# Substitutions in a nanobody against an HK97 gp10 family phage protein

The target was an HK97 gp10 family phage protein from Hyphomicrobiales.

Target sequence: MSHLKALKLTSAVPFRASVDPVQRSREKMIAALSEQKQMAEAKIAGQAFTPTHIVRKKNAEGVRVEVEAPKRVRQGWFIDGNGKVFFAIRYAGKAIEFAKDKNAIEAGELSALPKIIDTLIEAVRAGELDAQLTAAAVERGKMLRRAG

Starting nanobody, numbered sequentially along the chain: QVQLVESGGGSVQAGGSLRLSCAASGYISSYYLIGWFRQAPGKEREGVAALGTISRAAYYADSVKGRFTVSLDNAKNTVYLQMNSLKPEDTALYYCAANRYYGGGYFGAGDFHYWGQGTQVTVSA

The two are predicted to dock like this:
Amino acid sequence: MSHLKALKLTSAVPFRASVDPVQRSREKMIAALSEQKQMAEAKIAGQAFTPTHIVRKKNAEGVRVEVEAPKRVRQGWFIDGNGKVFFAIRYAGKAIEFAKDKNAIEAGELSALPKIIDTLIEAVRAGELDAQLTAAAVERGKMLRRAG
Amino acid sequence: QVQLVESGGGSVQAGGSLRLSCAASGYISSYYLIGWFRQAPGKEREGVAALGTISRAAYYADSVKGRFTVSLDNAKNTVYLQMNSLKPEDTALYYCAANRYYGGGYFGAGDFHYWGQGTQVTVSA
Repeated sequence: MSHLKALKLTSAVPFRASVDPVQRSREKMIAALSEQKQMAEAKIAGQAFTPTHIVRKKNAEGVRVEVEAPKRVRQGWFIDGNGKVFFAIRYAGKAIEFAKDKNAIEAGELSALPKIIDTLIEAVRAGELDAQLTAAAVERGKMLRRAG
Repeated sequence: QVQLVESGGGSVQAGGSLRLSCAASGYISSYYLIGWFRQAPGKEREGVAALGTISRAAYYADSVKGRFTVSLDNAKNTVYLQMNSLKPEDTALYYCAANRYYGGGYFGAGDFHYWGQGTQVTVSA
């Protein structure tokens, strides 16, 4: 008697979302922009910005569990010597150039940031930053190969 | 305390259609990704579809592509799974799942941290 006949043999495959690299980079950028918007909104409202993420760590019994932990988010906006507010964002360790030689968006004041960030999210959805995202990912891949 | 409630399951004949609903507590945009999973008796839970609530991008398993469509109604805080051209092999308990934290581009069951109770779909030959 075959031991395999005692098993429920079947055809099955794991779930795999069909996500091309370009769409994946858009998802990452949109998530980063959403975090910047939340940070800006908290700052405008005079509230603390306390982002979290899920990490795996060992509990007191030595068992790995998933817990919510603080997340560090780098602030994208900055203020120049004249007090004007600008917005910039990084991807894959590289500052994004929104157009040739344009690394920032002039916001003027902090209160303008949420609408500017919403516009950027729409631009990413529309593919307007695909070239910049791809270039940053390629350059990151070169750095990792040299280090490794 | 995230709450996800599925509805819309039922019995249909092969070739029929059903629409599943997943109502989420709070604003749906506070969840980065909403996904649909299914589990047939004696089988592992498998992913069916997912929707980026902010990106508005939809993702499908190959077995349902062209037959199933995921969509979002922000006003009702609800994600839908429209299932057309149903087959007996689509028979399963269907779960809605969500994440609130982007974990890095992988859309498997392990990327989802909040789950509904499931709604049964039965497709007869």

All structures and effects on binding described here came from computational prediction, not from experiment.

## I54→T, Y101→S and G105→R

Combining I54→T in CDR2 with Y101→S and G105→R in CDR3 gave a large predicted loss against the starting nanobody, which remained the working design. Binder I54 had packed against target I30 and made a backbone hydrogen bond to R125. Binder Y101 had lain on the target's strand residues T52, H53, I54 and E68, hydrogen bonding to E68, while binder G105 grazed target R24.

The mutant could not be placed confidently on the target. Lost hydrophobic surface or a new arginine beside R24 could have been responsible.

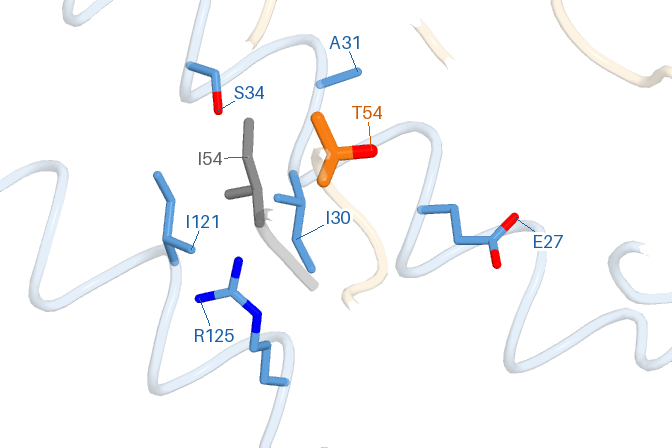
Binder I54→T near target I30 and R125, with the old side chain gray, the new one orange and target residues blue. Each close-up shows one of several predicted models, with close polar atoms joined by dashes; the description keeps to bonds found in a majority of the models.

## H113→N

With H113→N in CDR3, predicted binding was reduced, and the substitution was dropped. Histidine had packed against target I54. Asparagine kept that contact and added a hydrogen bond to target E66, so the contacts alone did not explain the loss. An extra hydrogen bond need not help, since polar groups give up bonds to water to form it.

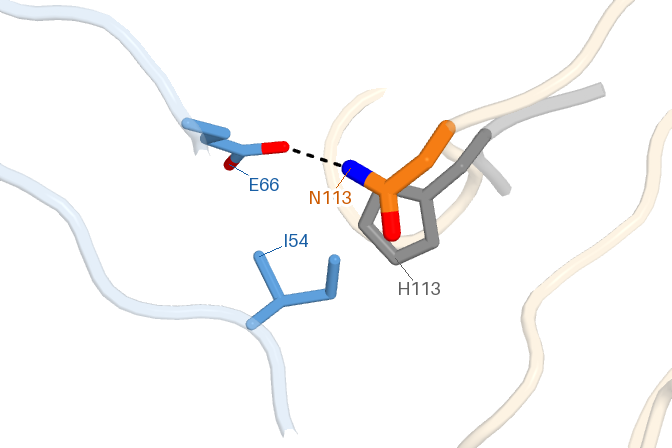
Binder H113→N beside target I54 and E66.

## A57→R

The CDR2 mutant A57→R ranked far lower and was discarded. Alanine had rested against Q23 on a target helix, and with arginine no reliable binding pose emerged. The position may have had too little room for a long, charged side chain.

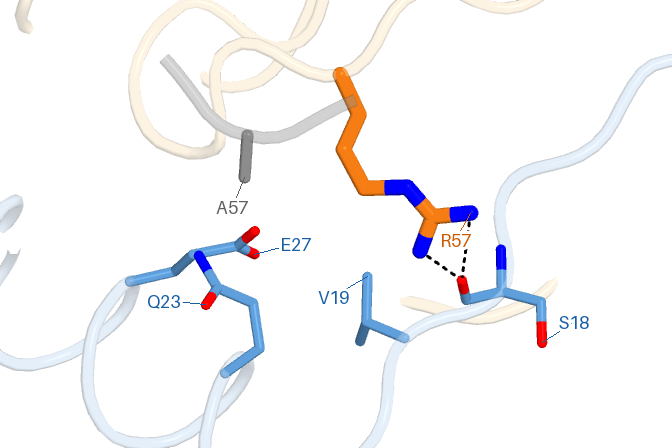
Binder A57→R near target V19, Q23 and E27.

## Y101→N, Y106→S and G110→H

Together, the CDR3 substitutions Y101→N, Y106→S and G110→H improved predicted binding, and this mutant became the working design. Asparagine gave up the tyrosine's broad strand contact but packed on target I54 and hydrogen bonded to its backbone. Binder positions 106 and 110 had previously made no consistent contact. Now S106 touched target R16, while H110 hydrogen bonded to R16 and, through backbone, to target R56.

Elsewhere, binder R100 gained a hydrogen bond to target T52, binder F107 paired backbone to backbone with target A17, and binder Y102 left target K28. The loop seemed to have resettled, although no single substitution could be credited.

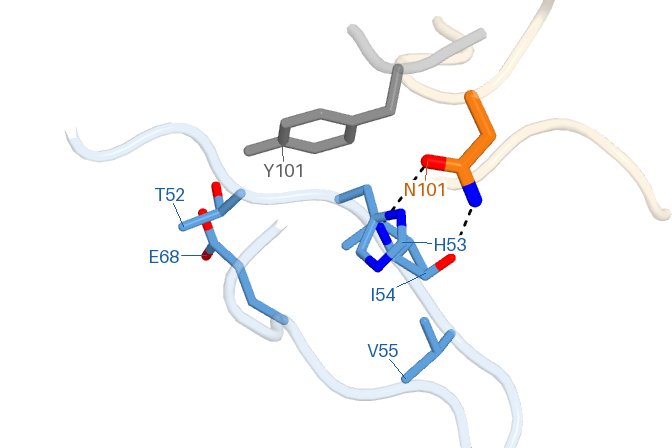
Binder Y101→N beside target T52, H53, I54 and E68.

## Y32→L and S106→G

Pairing Y32→L in CDR1 with S106→G in CDR3 produced a predicted gain, and both were carried forward. Leucine packed on target A31 as tyrosine had, offering a compact hydrophobic partner for that methyl group. Glycine lost the serine's contact with target R16.

Binder A50 and Y59 picked up target F15 as binder A61 released it, binder A57 settled against target Q23, and binder F107 lost its contacts with target A17. Either the smaller side chain at 32 or a more flexible CDR3 might have allowed this repacking.

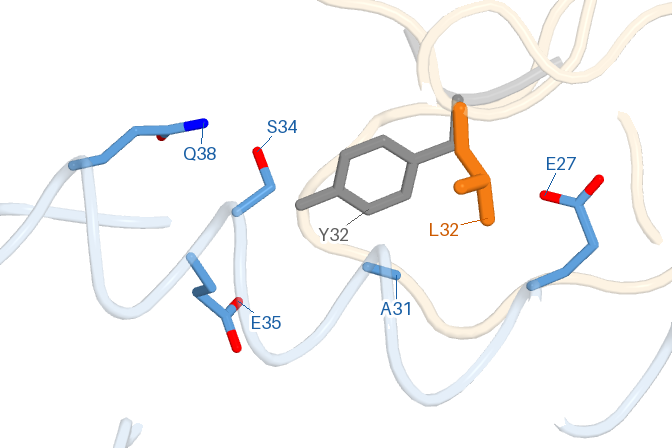
Binder Y32→L near target A31, S34 and E35.

## G52→R and Y59→H

Predicted binding was sharply reduced by G52→R with Y59→H, both in CDR2, and neither was kept. Binder G52 had only brushed target E27. Binder Y59 had packed against target F15, V19, Q23 and E27, hydrogen bonding to Q23 and E27.

The mutant had no dependable pose. Histidine lacks tyrosine's reach and hydroxyl group, while arginine could have crowded the helix.

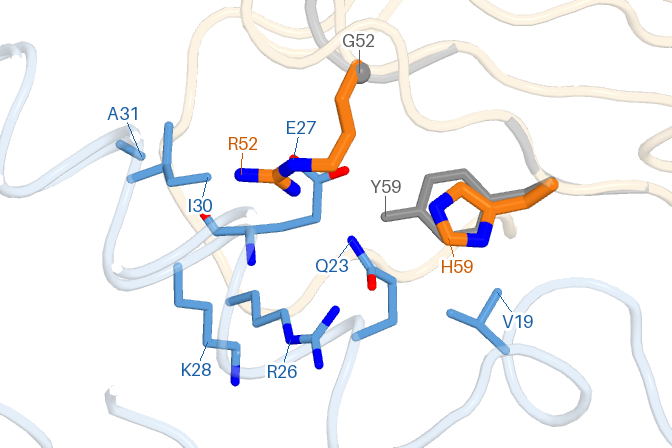
Binder Y59→H and G52→R, overlaid on the earlier pose near target V19, Q23 and E27.

## S55→G and Y102→F

The mutant carrying S55→G in CDR2 and Y102→F in CDR3 ranked far below the working design and was set aside. Binder S55 had hydrogen bonded to target E27, whereas binder Y102 had lightly touched target E35 and K71. Each substitution removed a hydroxyl group, and the resulting complex was too uncertain to interpret. Losing the serine's bond was a plausible cause, but the pair could not be separated.

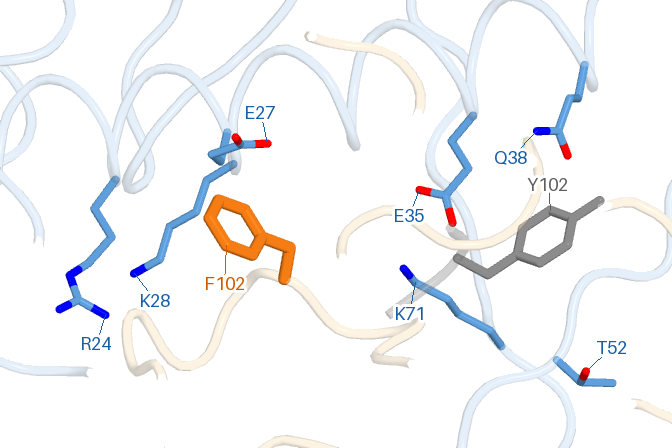
Binder Y102→F, overlaid on the earlier pose near target E35, Q38 and K71.

## S55→Y and R100→Y

A large predicted loss followed S55→Y in CDR2 with R100→Y in CDR3, so the working design stood. Besides binder S55's bond to target E27, this mutant gave up binder R100, which had hydrogen bonded to target T52 and formed a salt bridge with E68.

No convincing pose was found. Tyrosine cannot supply arginine's positive charge, and it holds its hydroxyl much farther from the backbone than serine does.

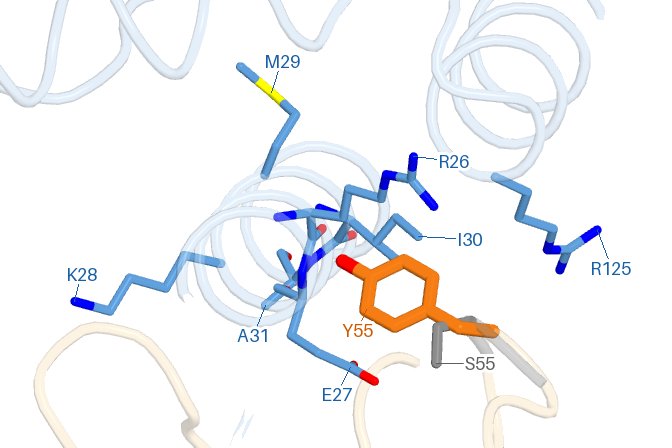
Binder S55→Y, overlaid on the earlier pose near target E27, I30 and R125.

## G52→R, G108→V and D111→Q

Introducing G52→R in CDR2 with G108→V and D111→Q in CDR3 greatly reduced predicted binding, and none was retained. The original contacts had been marginal: binder G52 with target E27, and binder G108 and D111 with target R16.

The mutant's placement was uncertain. Glycines can matter by leaving space or permitting tight turns. Both mutants containing R52 ranked far lower, suggesting crowding there, though it was never tested alone.

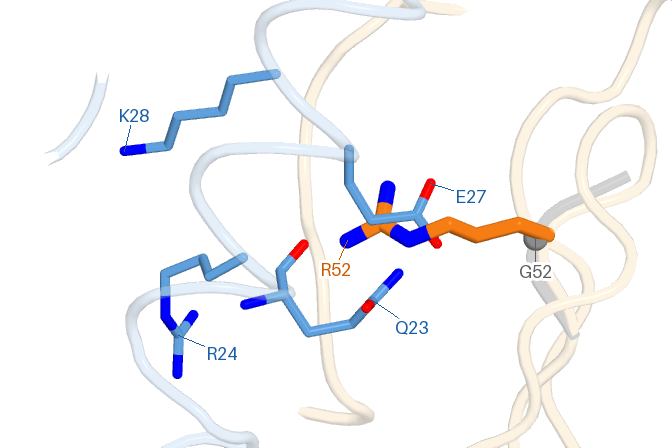
Binder G52→R, overlaid on the earlier pose near target Q23, R24 and E27.

## S55→D and F112→Y

With S55→D in CDR2 and F112→Y in CDR3, the nanobody ranked much lower, and both were dropped. Binder F112 had made no lasting target contact, and the mutant yielded no trustworthy pose. Aspartate would have replaced a hydrogen-bond donor with a negative charge beside target E27. Repulsion was a reasonable inference, although an effect of Y112 could not be excluded.

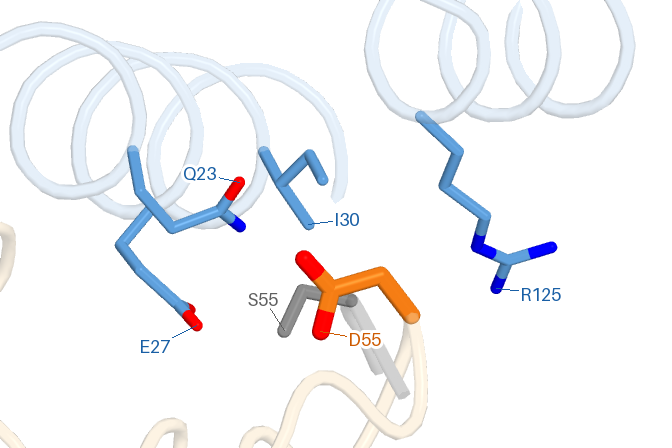
Binder S55→D, overlaid on the earlier pose near target E27 and R125.

## S55→L

On its own, S55→L in CDR2 caused a large predicted loss and was not adopted. Leucine could not donate the serine's hydrogen bond to target E27, and the binder was no longer confidently positioned. Together with the glycine, tyrosine and aspartate mutants, this suggested that the site favored a small, neutral donor.

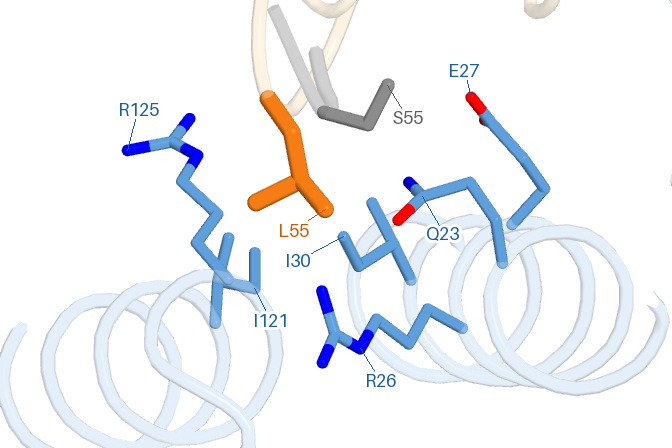
Binder S55→L, overlaid on the earlier pose near target E27, I30 and R125.

## L32→Y, R100→L and G108→P

Predicted binding fell steeply with L32→Y in CDR1 plus R100→L and G108→P in CDR3, leaving the working design in place. Binder L32 had packed on target A31, binder R100 had bonded to target T52 and E68, and binder G108 had skimmed target R16.

No reliable pose remained. Tyrosine at 32 had been tolerated earlier, making the lost salt bridge or proline's rigid backbone the likelier explanation.

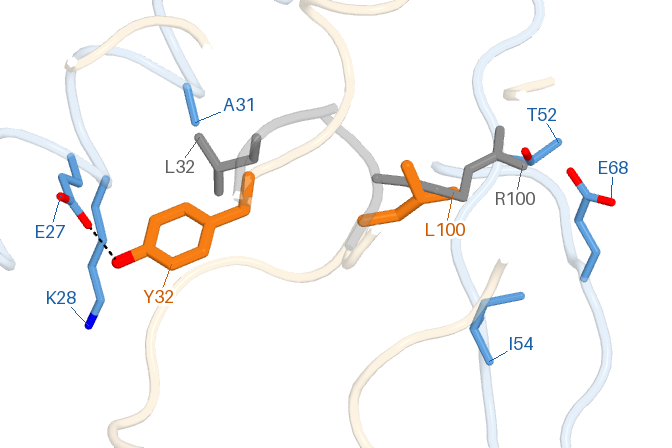
Binder R100→L and L32→Y near target A31, T52 and E68.

## F107→E

The single CDR3 substitution F107→E ranked far lower and was discarded. Phenylalanine had packed against target R16, V19 and R24. Glutamate made no stable contact, and binder Y59 also lost its hydrogen bond to target Q23.

Nearby arginines might seem to invite an acid, but their side chains also offer hydrocarbon stems and flat faces. Along with V19, these apparently suited an aromatic ring better.

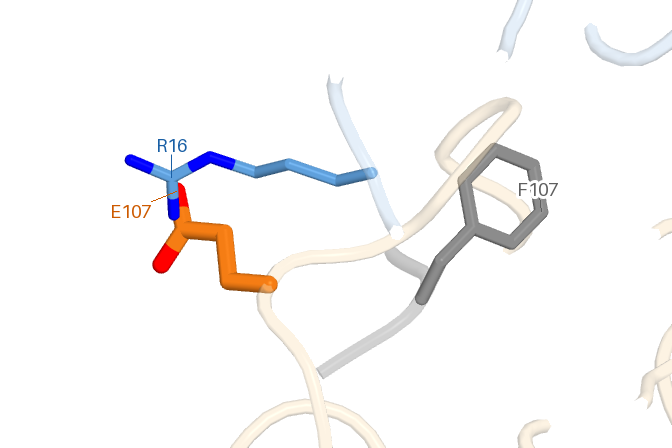
Binder F107→E near target R16, with the earlier binder overlaid on the new pose.

## N101→L

Predicted binding was improved by N101→L in CDR3, which entered the working design. By this stage the asparagine had no persistent target contact. Leucine packed against A31 and S34 on the target helix, and binder L33 gained packing on target E27. Binder A57's contact and binder Y59's hydrogen bond with target Q23 were lost.

Because this substitution came alone, the gain belonged to it, probably through hydrophobic packing where a polar side chain had been idle.

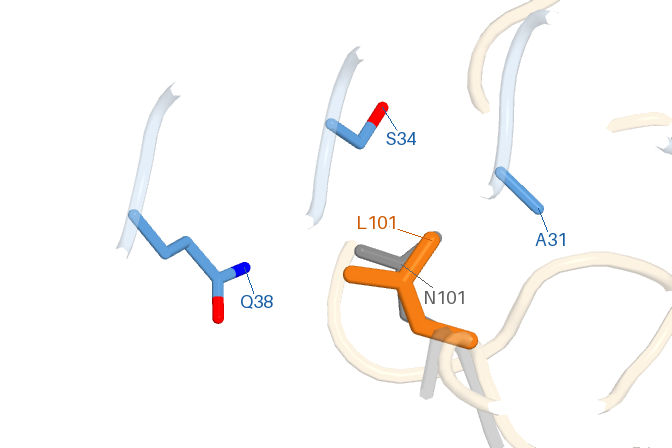
Binder N101→L beside target A31 and S34.

## L32→H and A57→K

Combining L32→H in CDR1 with A57→K in CDR2 brought a large predicted loss, and neither was carried forward. Binder L32 had covered target A31, while binder A57 lay at the edge of target E27. The mutant could not be positioned with confidence. Histidine is a more polar partner for alanine, and lysine may have crowded position 57 as arginine seemed to, despite the nearby negative charge.

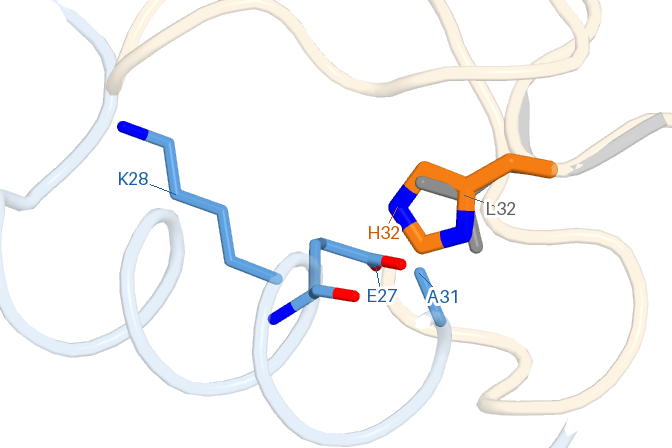
Binder L32→H, overlaid on the earlier pose near target E27, K28 and A31.

## The final design and the target's preferences

The best design overall was the N101→L mutant, which differed from the start by Y32→L, Y101→L, Y106→G and G110→H. It ranked far higher than the starting nanobody, with moderate confidence in its predicted interface.

Final sequence: QVQLVESGGGSVQAGGSLRLSCAASGYISSYLLIGWFRQAPGKEREGVAALGTISRAAYYADSVKGRFTVSLDNAKNTVYLQMNSLKPEDTALYYCAANRLYGGGGFGAHDFHYWGQGTQVTVSA

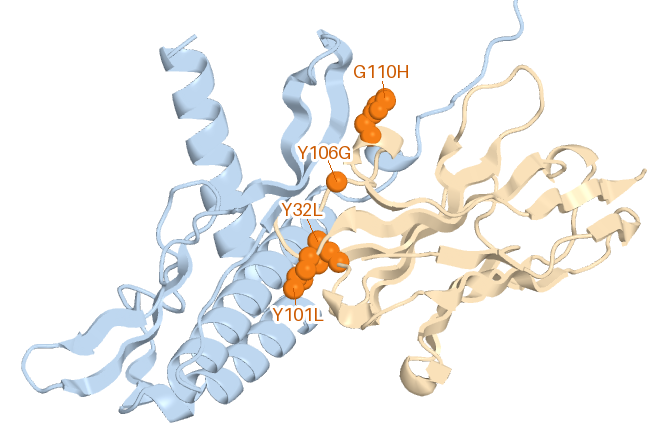
The final complex, with the target pale blue, the binder pale orange and side chains that differ from the start as orange spheres.

Along the target helix, the predictions favored hydrophobic packing: binder L32 and L101 around A31 and S34, and binder I54 against I30. Target E27 was best served by neutral donors, binder S55 and Y59. Aromatic rings at binder positions 59 and 107 covered the patch around target F15 and V19, while binder Y102 packed on target E35, F49 and P51 and hydrogen bonded to Q38. On the target strands, the preferred design kept positive R100 against T52 and E68, and H113 against target I54.

Single substitutions argued against arginine at binder position 57, leucine at 55, glutamate at 107 and asparagine at 113. Combined mutants suggested, less firmly, keeping G52, G108 and R100. Overall, the predictions favored close packing and small residues at the apparently tight CDR2 positions over new charges placed beside opposite ones.